# Fitting a minibinder to an XRE family transcriptional regulator

A tryptophan, the only one in the target's sequence, lies on a short strand at this site, beside nonpolar helix surfaces bordered by lysines and arginines. The target is an XRE family transcriptional regulator from the Microgenomates group, and the binder is an 87-residue minibinder that faces it with a sheet. All structures here are predicted, and every verdict on binding is computed from them rather than measured.

Target: MPFFSDNIANYITGPLTNLENPDKVKAFYIKLAALAKQLGHEPFWAFLSGTDPIKNPKVSAQEVYRRDTEQIAKSDLMIAYVGENSIGTGEEIEYAKSINLPVIIMYEKGDVVSRMLKGNPAVKKEIIFETEDDAVNQLTDYLSSLRHPQ

Starting binder: MIFVEFEDEDGNPVVFYLFPLDDDSFILVEFDIEENDDGSYTVLGEATINIVEDDGDRVYRINLDTDVDDEDELEDAIEDFIDSLLN

Predicted starting complex, target first:
């Protein structure tokens, strides 16, 4: 049997800077990426790019935009944590719309998320979660429902 | 425990080891690796170990100074080091 050339490539993103609990948010992203890999998807966590502001603080803004949009364009699905405000995450979701990339948005129950963001036609699924375990379970259900030969 | 290898945008592997502790505390280990032609791995530079607890973070930067044959050996080396930090 020929090997299928693509697993579903996930672009996992969310706020990076000005976070109240940056290490806990980073751990959350890693949990989402690990889940996607466990389900046979091909995750890319946005902080692995050469544009991570902590690891690569001197990369130009033009290069950040180019590298991040290039990586988004290689993806089949975006998974965006929107529980904390980020202009960058909002720009990435709008770029996803422009290239017809489906987006899952994730946020905690009770969070206020912009209606402009929720109404973006790229958003195909909202996952509103109470705990990180709940988030993982809901994402598992959604990702498992996506059809691809494996 | 979560042990995950990703590729960055240049194709270079990056490894994360996430070891939960009590409550919301955890240990996050991050390091770069290079896969050798024979399938073994070389750890590049220093590993960052971040111990995240309610009262603050502790950060260690260590040179693992090891070539490992496969992911299982790498995981064992990390777990051994974490045990040495906690004990």

Each candidate adds mutations to the template, the best design so far, and is compared with it.

## Candidate 1

Q: How does the binder fare with E7Y, E9D and F26Y?

A: It is expected to be a weaker binder, so the template stays. Binder E7 only grazes target F44 and L48, loop residue E9 pairs with target R67, and F26 rests on target D23, K24 and A27. The candidate cannot be placed reliably, leaving its new contacts unknown.

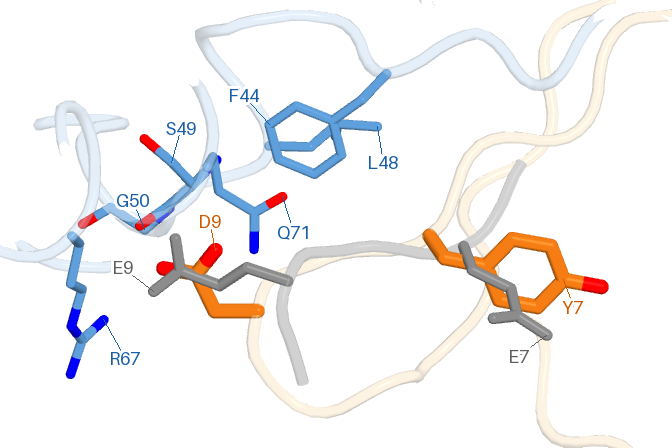
E9D and E7Y near target F44, L48 and R67, with old side chains gray, new ones orange and target residues blue. The close-ups each come from a single predicted structure, whose polar contacts are dashed; a bond that most other predictions lack is treated as absent in the text.

## Candidate 2

Q: What follows from F6S, N50H and D57K?

A: A weaker binder is expected. Binder F6, on the first strand, covers target A33, P43 and L48, probably too much surface for serine. Binder N50 hydrogen-bonds to target D23. D57K removes a negative charge near that aspartate, yet no dependable pose emerges.

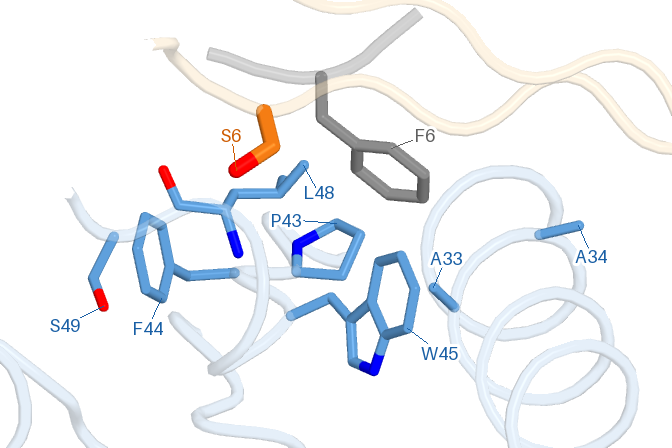
F6S beside target A33, P43 and L48.

## Candidate 3

Q: What do F16V, F26W and L28F do together?

A: They give what is expected to be a weaker binder, with uncertain placement. Binder F16 lies against target I30, W45 and L48, and L28 against target K26 and I30. Shrinking one side chain while enlarging two may spoil the fit across the second and third strands.

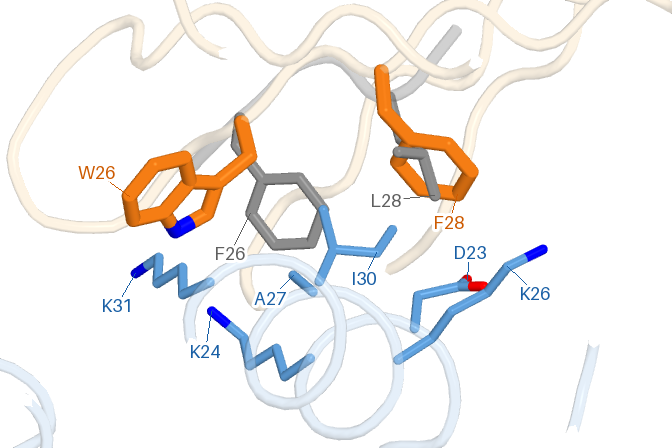
F26W and L28F facing target K24, K26, A27 and I30.

## Candidate 4

Q: How do E7W, E9H and L28W compare with the template?

A: This candidate is expected to be a weaker binder, and its pose is unresolved. Histidine gives up the full negative charge that binder E9 offers target R67, and tryptophan might crowd target I30 at binder position 28.

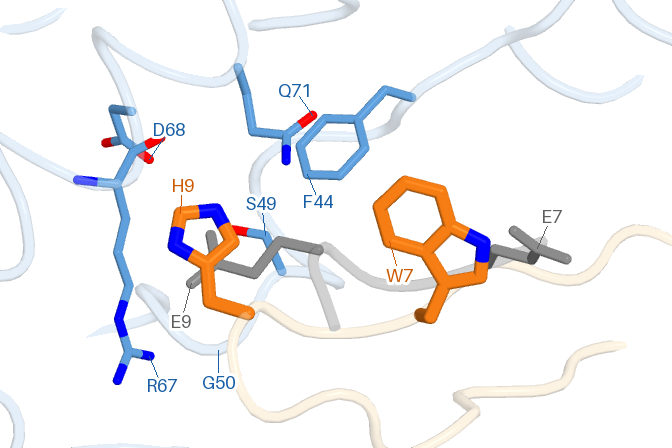
E9H and E7W near target F44, S49 and R67.

## Candidate 5

Q: What happens with F6Q, V14T and N50H?

A: The prediction is a weaker binder, without a trustworthy pose. Binder F6 and V14 both touch target L48. Their replacements bring polar groups that would be costly to bury against leucine, though N50H could also contribute.

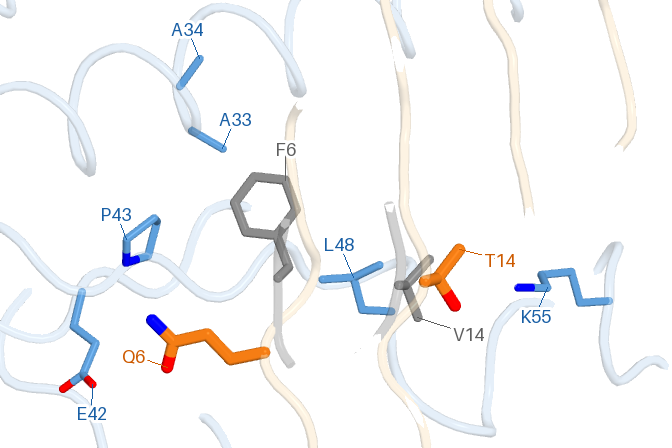
F6Q and V14T around target A33, P43 and L48.

## Candidate 6

Q: What is the effect of E5Q, E7S and F26Y?

A: Expect a weaker binder. Binder E5 hydrogen-bonds to target K37 through the backbone, which glutamine could also do, and E7 contributes little contact. Tyrosine adds a hydroxyl near target A27. With no settled pose, the cause remains unclear.

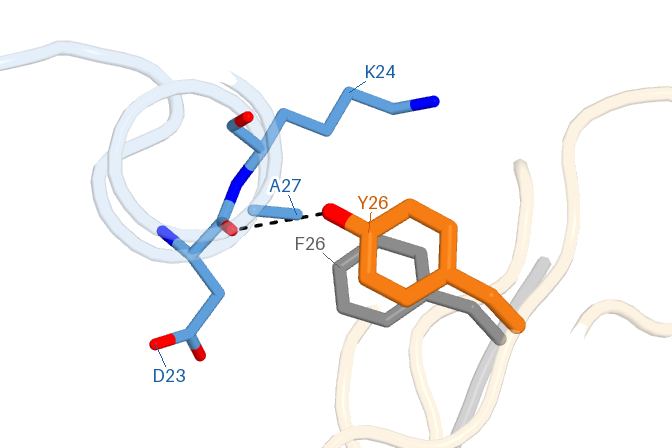
F26Y beside target D23, K24 and A27.

## Candidate 7

Q: Where do E30S and D57E leave the design?

A: It is expected to be a weaker binder and cannot be positioned with confidence. Binder E30, on the third strand, forms salt bridges with target K26 and K55. Short, neutral serine cannot, while D57E keeps a negative charge that may still repel target D23.

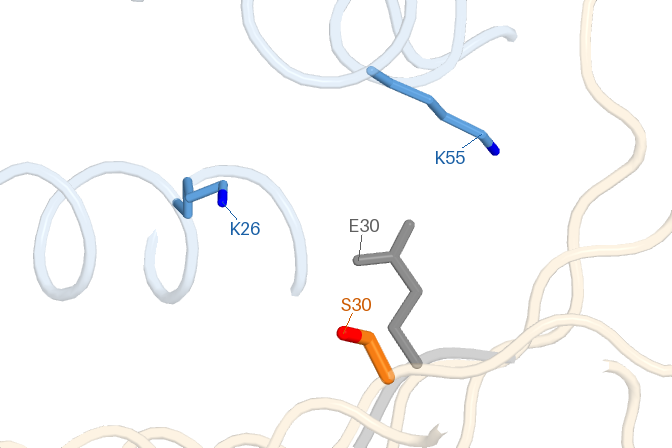
E30S near target K26 and K55.

## Candidate 8

Q: How does the combination F6Y, E7S and E9N perform?

A: A weaker binder is predicted, its orientation in doubt. Tyrosine keeps the ring at binder position 6 but may push a hydroxyl into nonpolar surroundings. Asparagine shortens and neutralizes the side chain that meets target S49 and R67.

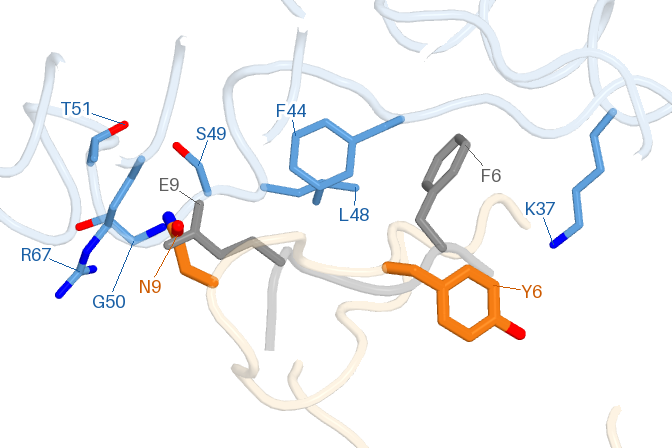
F6Y and E9N near target F44, L48, S49 and R67.

## Candidate 9

Q: What comes of I2E and E9N?

A: The result is expected to be a weaker binder. Binder I2 leans on target K31. Glutamate could in principle pair with that lysine, but it sacrifices nonpolar surface, and E9N forfeits a salt bridge. No reliable pose shows which matters.

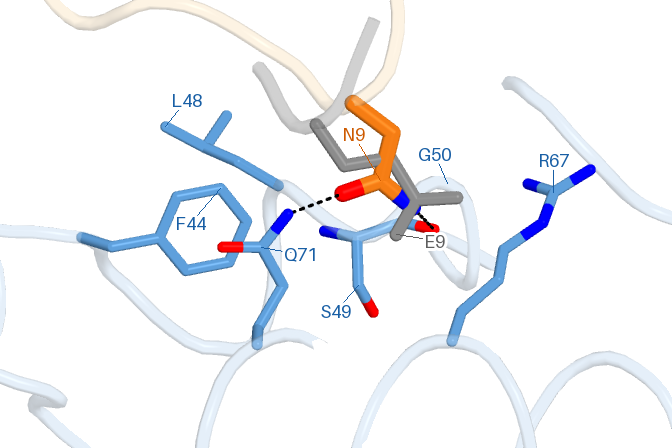
E9N beside target S49 and R67.

## Candidate 10

Q: What do I2A, L28N and D57G change?

A: They are predicted to make a weaker binder, with no clear placement. Alanine offers target K31 less surface, asparagine is a poor chemical match for target I30, and glycine may loosen the binder's fifth strand.

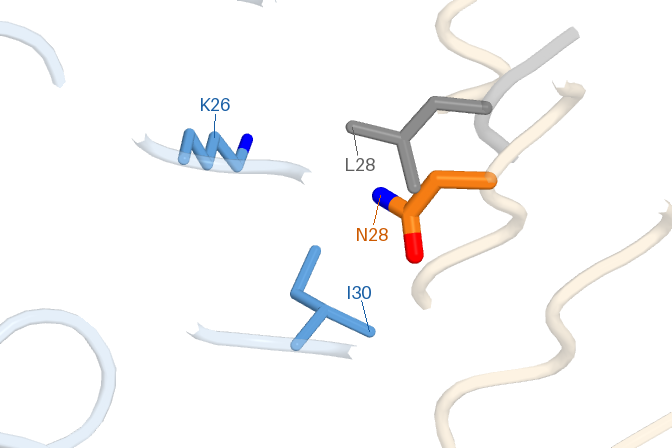
L28N facing target K26 and I30.

## Candidate 11

Q: How does the binder respond to I2A, E5D and D32E?

A: It is expected to be a weaker binder, and its pose is uncertain. Both acidic swaps preserve charge, and binder D32 only brushes target K55. Trimming I2 or placing aspartate, a poor strand former, at position 5 might be responsible.

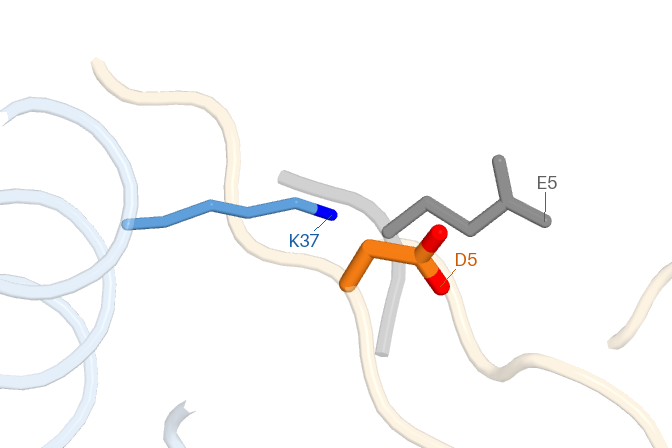
E5D next to target K37.

## Candidate 12

Q: What results from E9Q, L18Q and D24W?

A: A weaker binder is the expectation, with no credible pose. Binder L18, on the second strand, contacts target A27 and K31, and glutamine may cover them less well. E9Q removes a charge, while D24W puts a large ring in a loop that hardly reaches target K24.

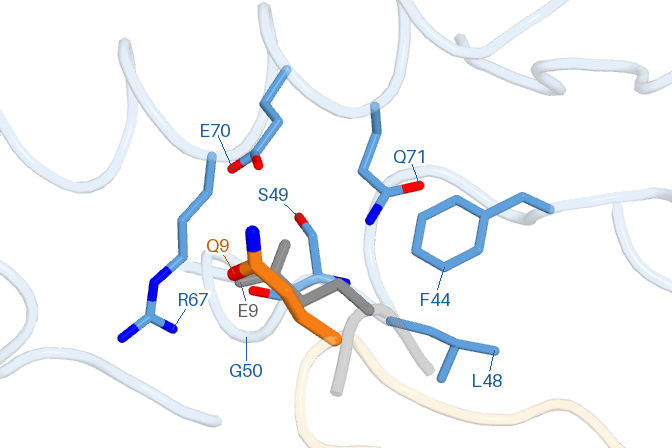
E9Q near target S49, R67 and E70.

## Candidate 13

Q: What is the verdict on E9S and E30F?

A: The pair is expected to yield a weaker binder. Together they remove the acids that bridge to target R67, K26 and K55. Whether the phenylalanine makes any contact in return is unknown, since the complex is poorly defined.

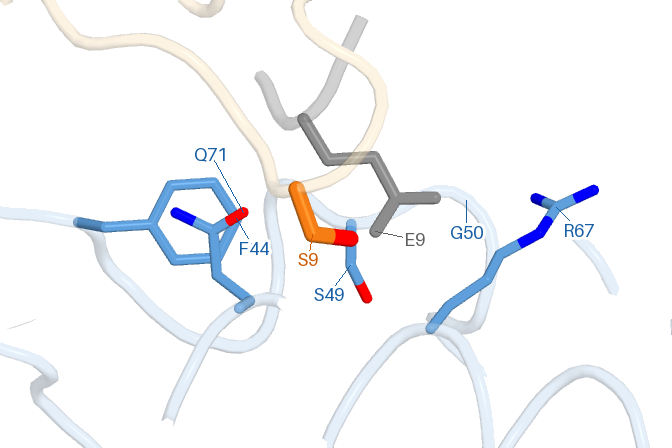
E9S beside target S49 and R67.

## Candidate 14

Q: How do D8H and L28Y turn out?

A: This one is expected to be a weaker binder, lacking a firm pose. Binder D8 sits against target L48, and L28 against target K26 and I30. Both positions gain rings, for which there may be too little room.

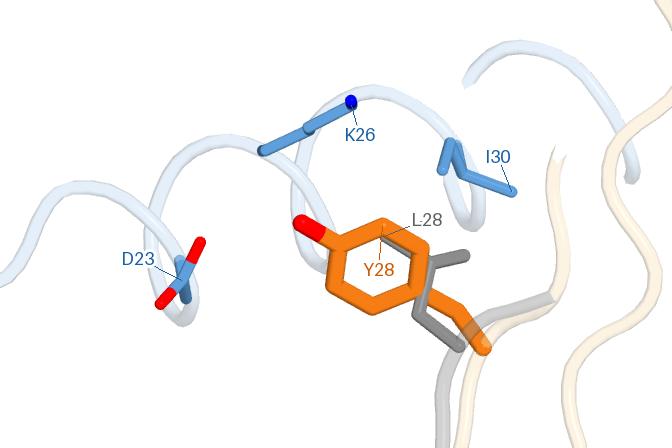
L28Y near target D23, K26 and I30.

## Candidate 15

Q: What do E7L and F16L bring?

A: A weaker binder is expected, with no convincing placement. Leucine keeps binder position 16 nonpolar, but may not span target I30, W45 and L48 as phenylalanine does. That fits the F16V candidate too, although neither mutation is tested alone.

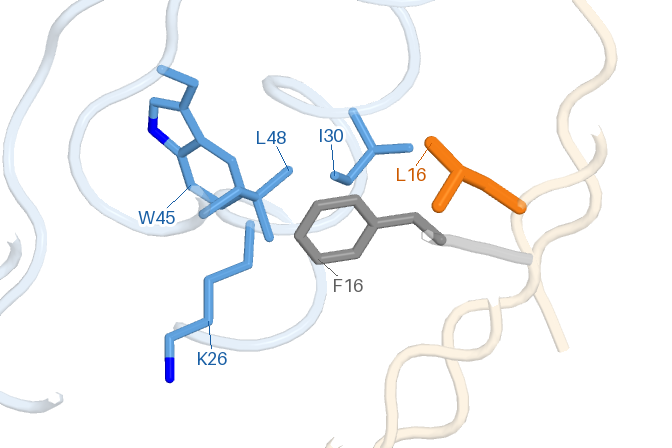
F16L facing target I30, W45 and L48.

## Candidate 16

Q: What happens when E5D, V14A and F26V are combined?

A: The design is expected to be a weaker binder, and its position is unresolved. All three side chains shrink, plausibly thinning the packing of binder position 14 on target L48 and position 26 on target K24 and A27.

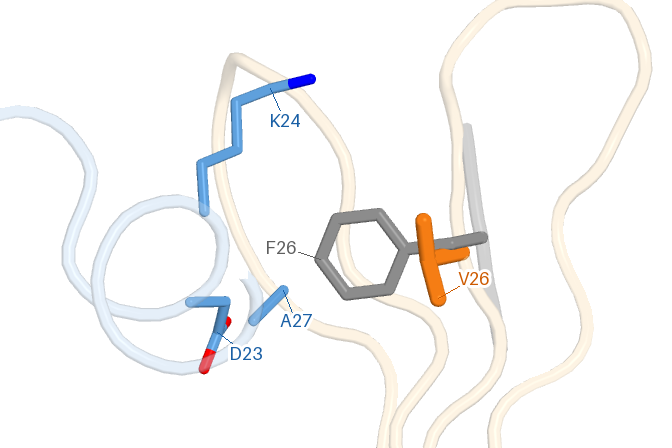
F26V beside target D23, K24 and A27.

## Candidate 17

Q: How does the design fare with E9Y and N63D?

A: It is expected to be a stronger binder and becomes the template, carrying both mutations forward. Binder Y9 loses the salt bridge but still lies against target S49 and R67, and now also E70 and Q71. It hydrogen-bonds to target R66 and E70, and its backbone bonds to that of target L48. Elsewhere, binder V14 loses contact with target L48, and L28 with target I30.

Binder position 63 has no lasting target contact before or after, so tyrosine is the likelier cause, though it is not isolated. Its long ring and hydroxyl may reach farther than the other residues tried at position 9.

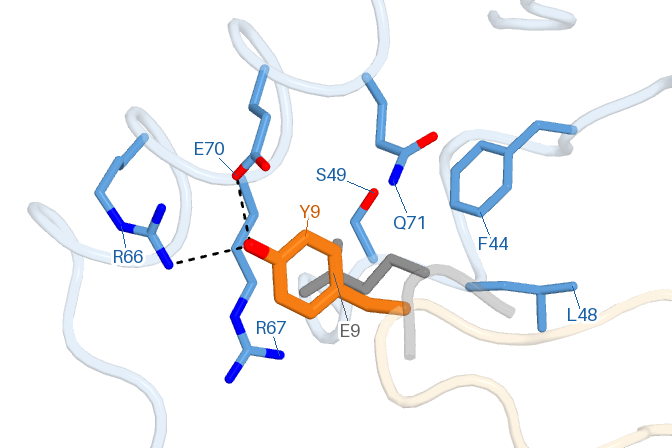
E9Y among target L48, S49, R66, R67 and E70.

## Candidate 18

Q: What is the effect of F3Y, L18Y and E46T?

A: A much stronger binder is expected, and all three mutations join the template. Binder Y18 keeps the packing on target A27 and K31 and adds a hydrogen bond to K31. A ring can lie along lysine's carbon chain while a hydroxyl meets its tip, a combination that leucine and glutamine lack.

Binder V14 and L28 regain their lost contacts, and D32 forms a salt bridge with target K55. Binder N50 and V52 leave target D23, and D57's like-charge contact with it disappears. Positions 3 and 46 make no persistent target contact but could act through the fold, so Y18 cannot take sole credit.

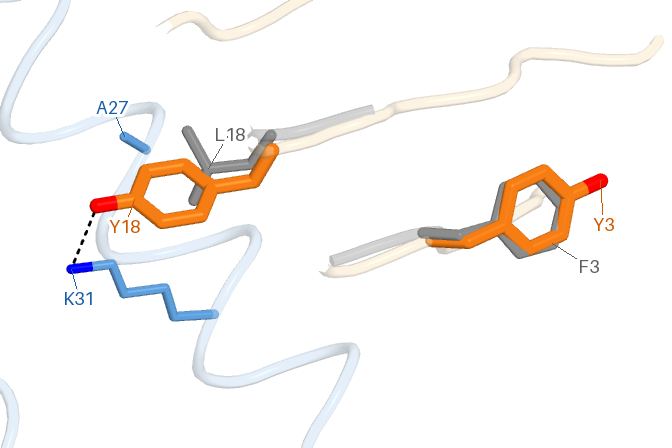
L18Y and F3Y, shown with target A27 and K31.

## The best design

Candidate 18 is the best overall, with F3Y, E9Y, L18Y, E46T and N63D. Its predicted interface is confident, and it is expected to be a far stronger binder than the start.

Final binder: MIYVEFEDYDGNPVVFYYFPLDDDSFILVEFDIEENDDGSYTVLGTATINIVEDDGDRVYRIDLDTDVDDEDELEDAIEDFIDSLLN

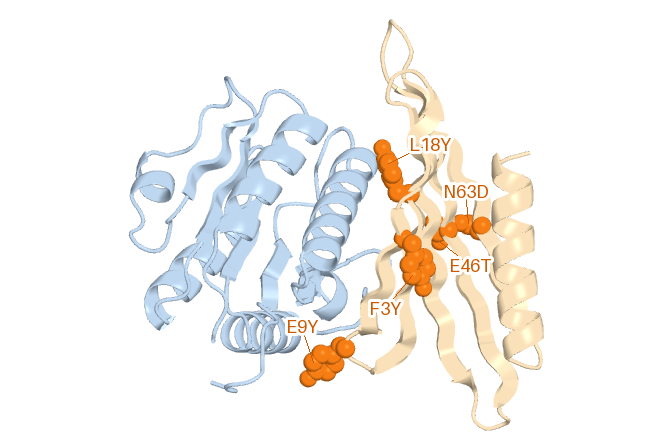
The final complex, with the target pale blue, the binder pale orange and side chains that differ from the start as orange spheres.

## What this target wants

The predictions favor a nonpolar sheet face. Binder F6 and F16 meet target W45, V4 and V14 cover target A34 and L48 respectively, and F26 and L28 lie on the helix around target A27.

They also favor tyrosines at binder positions 9 and 18. In the final model, Y9 rests on target S49 and R67 and keeps its backbone bond to L48, while Y18 both packs against and hydrogen-bonds to target K31.

Complementary charges line the edge. Binder E30 pairs with target K26 and K55, D32 with target K55, D57 with target K24, and R61 with target D23.

The predictions argue against shrinking the binder's nonpolar side chains, replacing them with small polar ones, enlarging L28 or F26, or removing E30's charge. Because every mutation came with others, these cautions rest on combinations rather than single changes.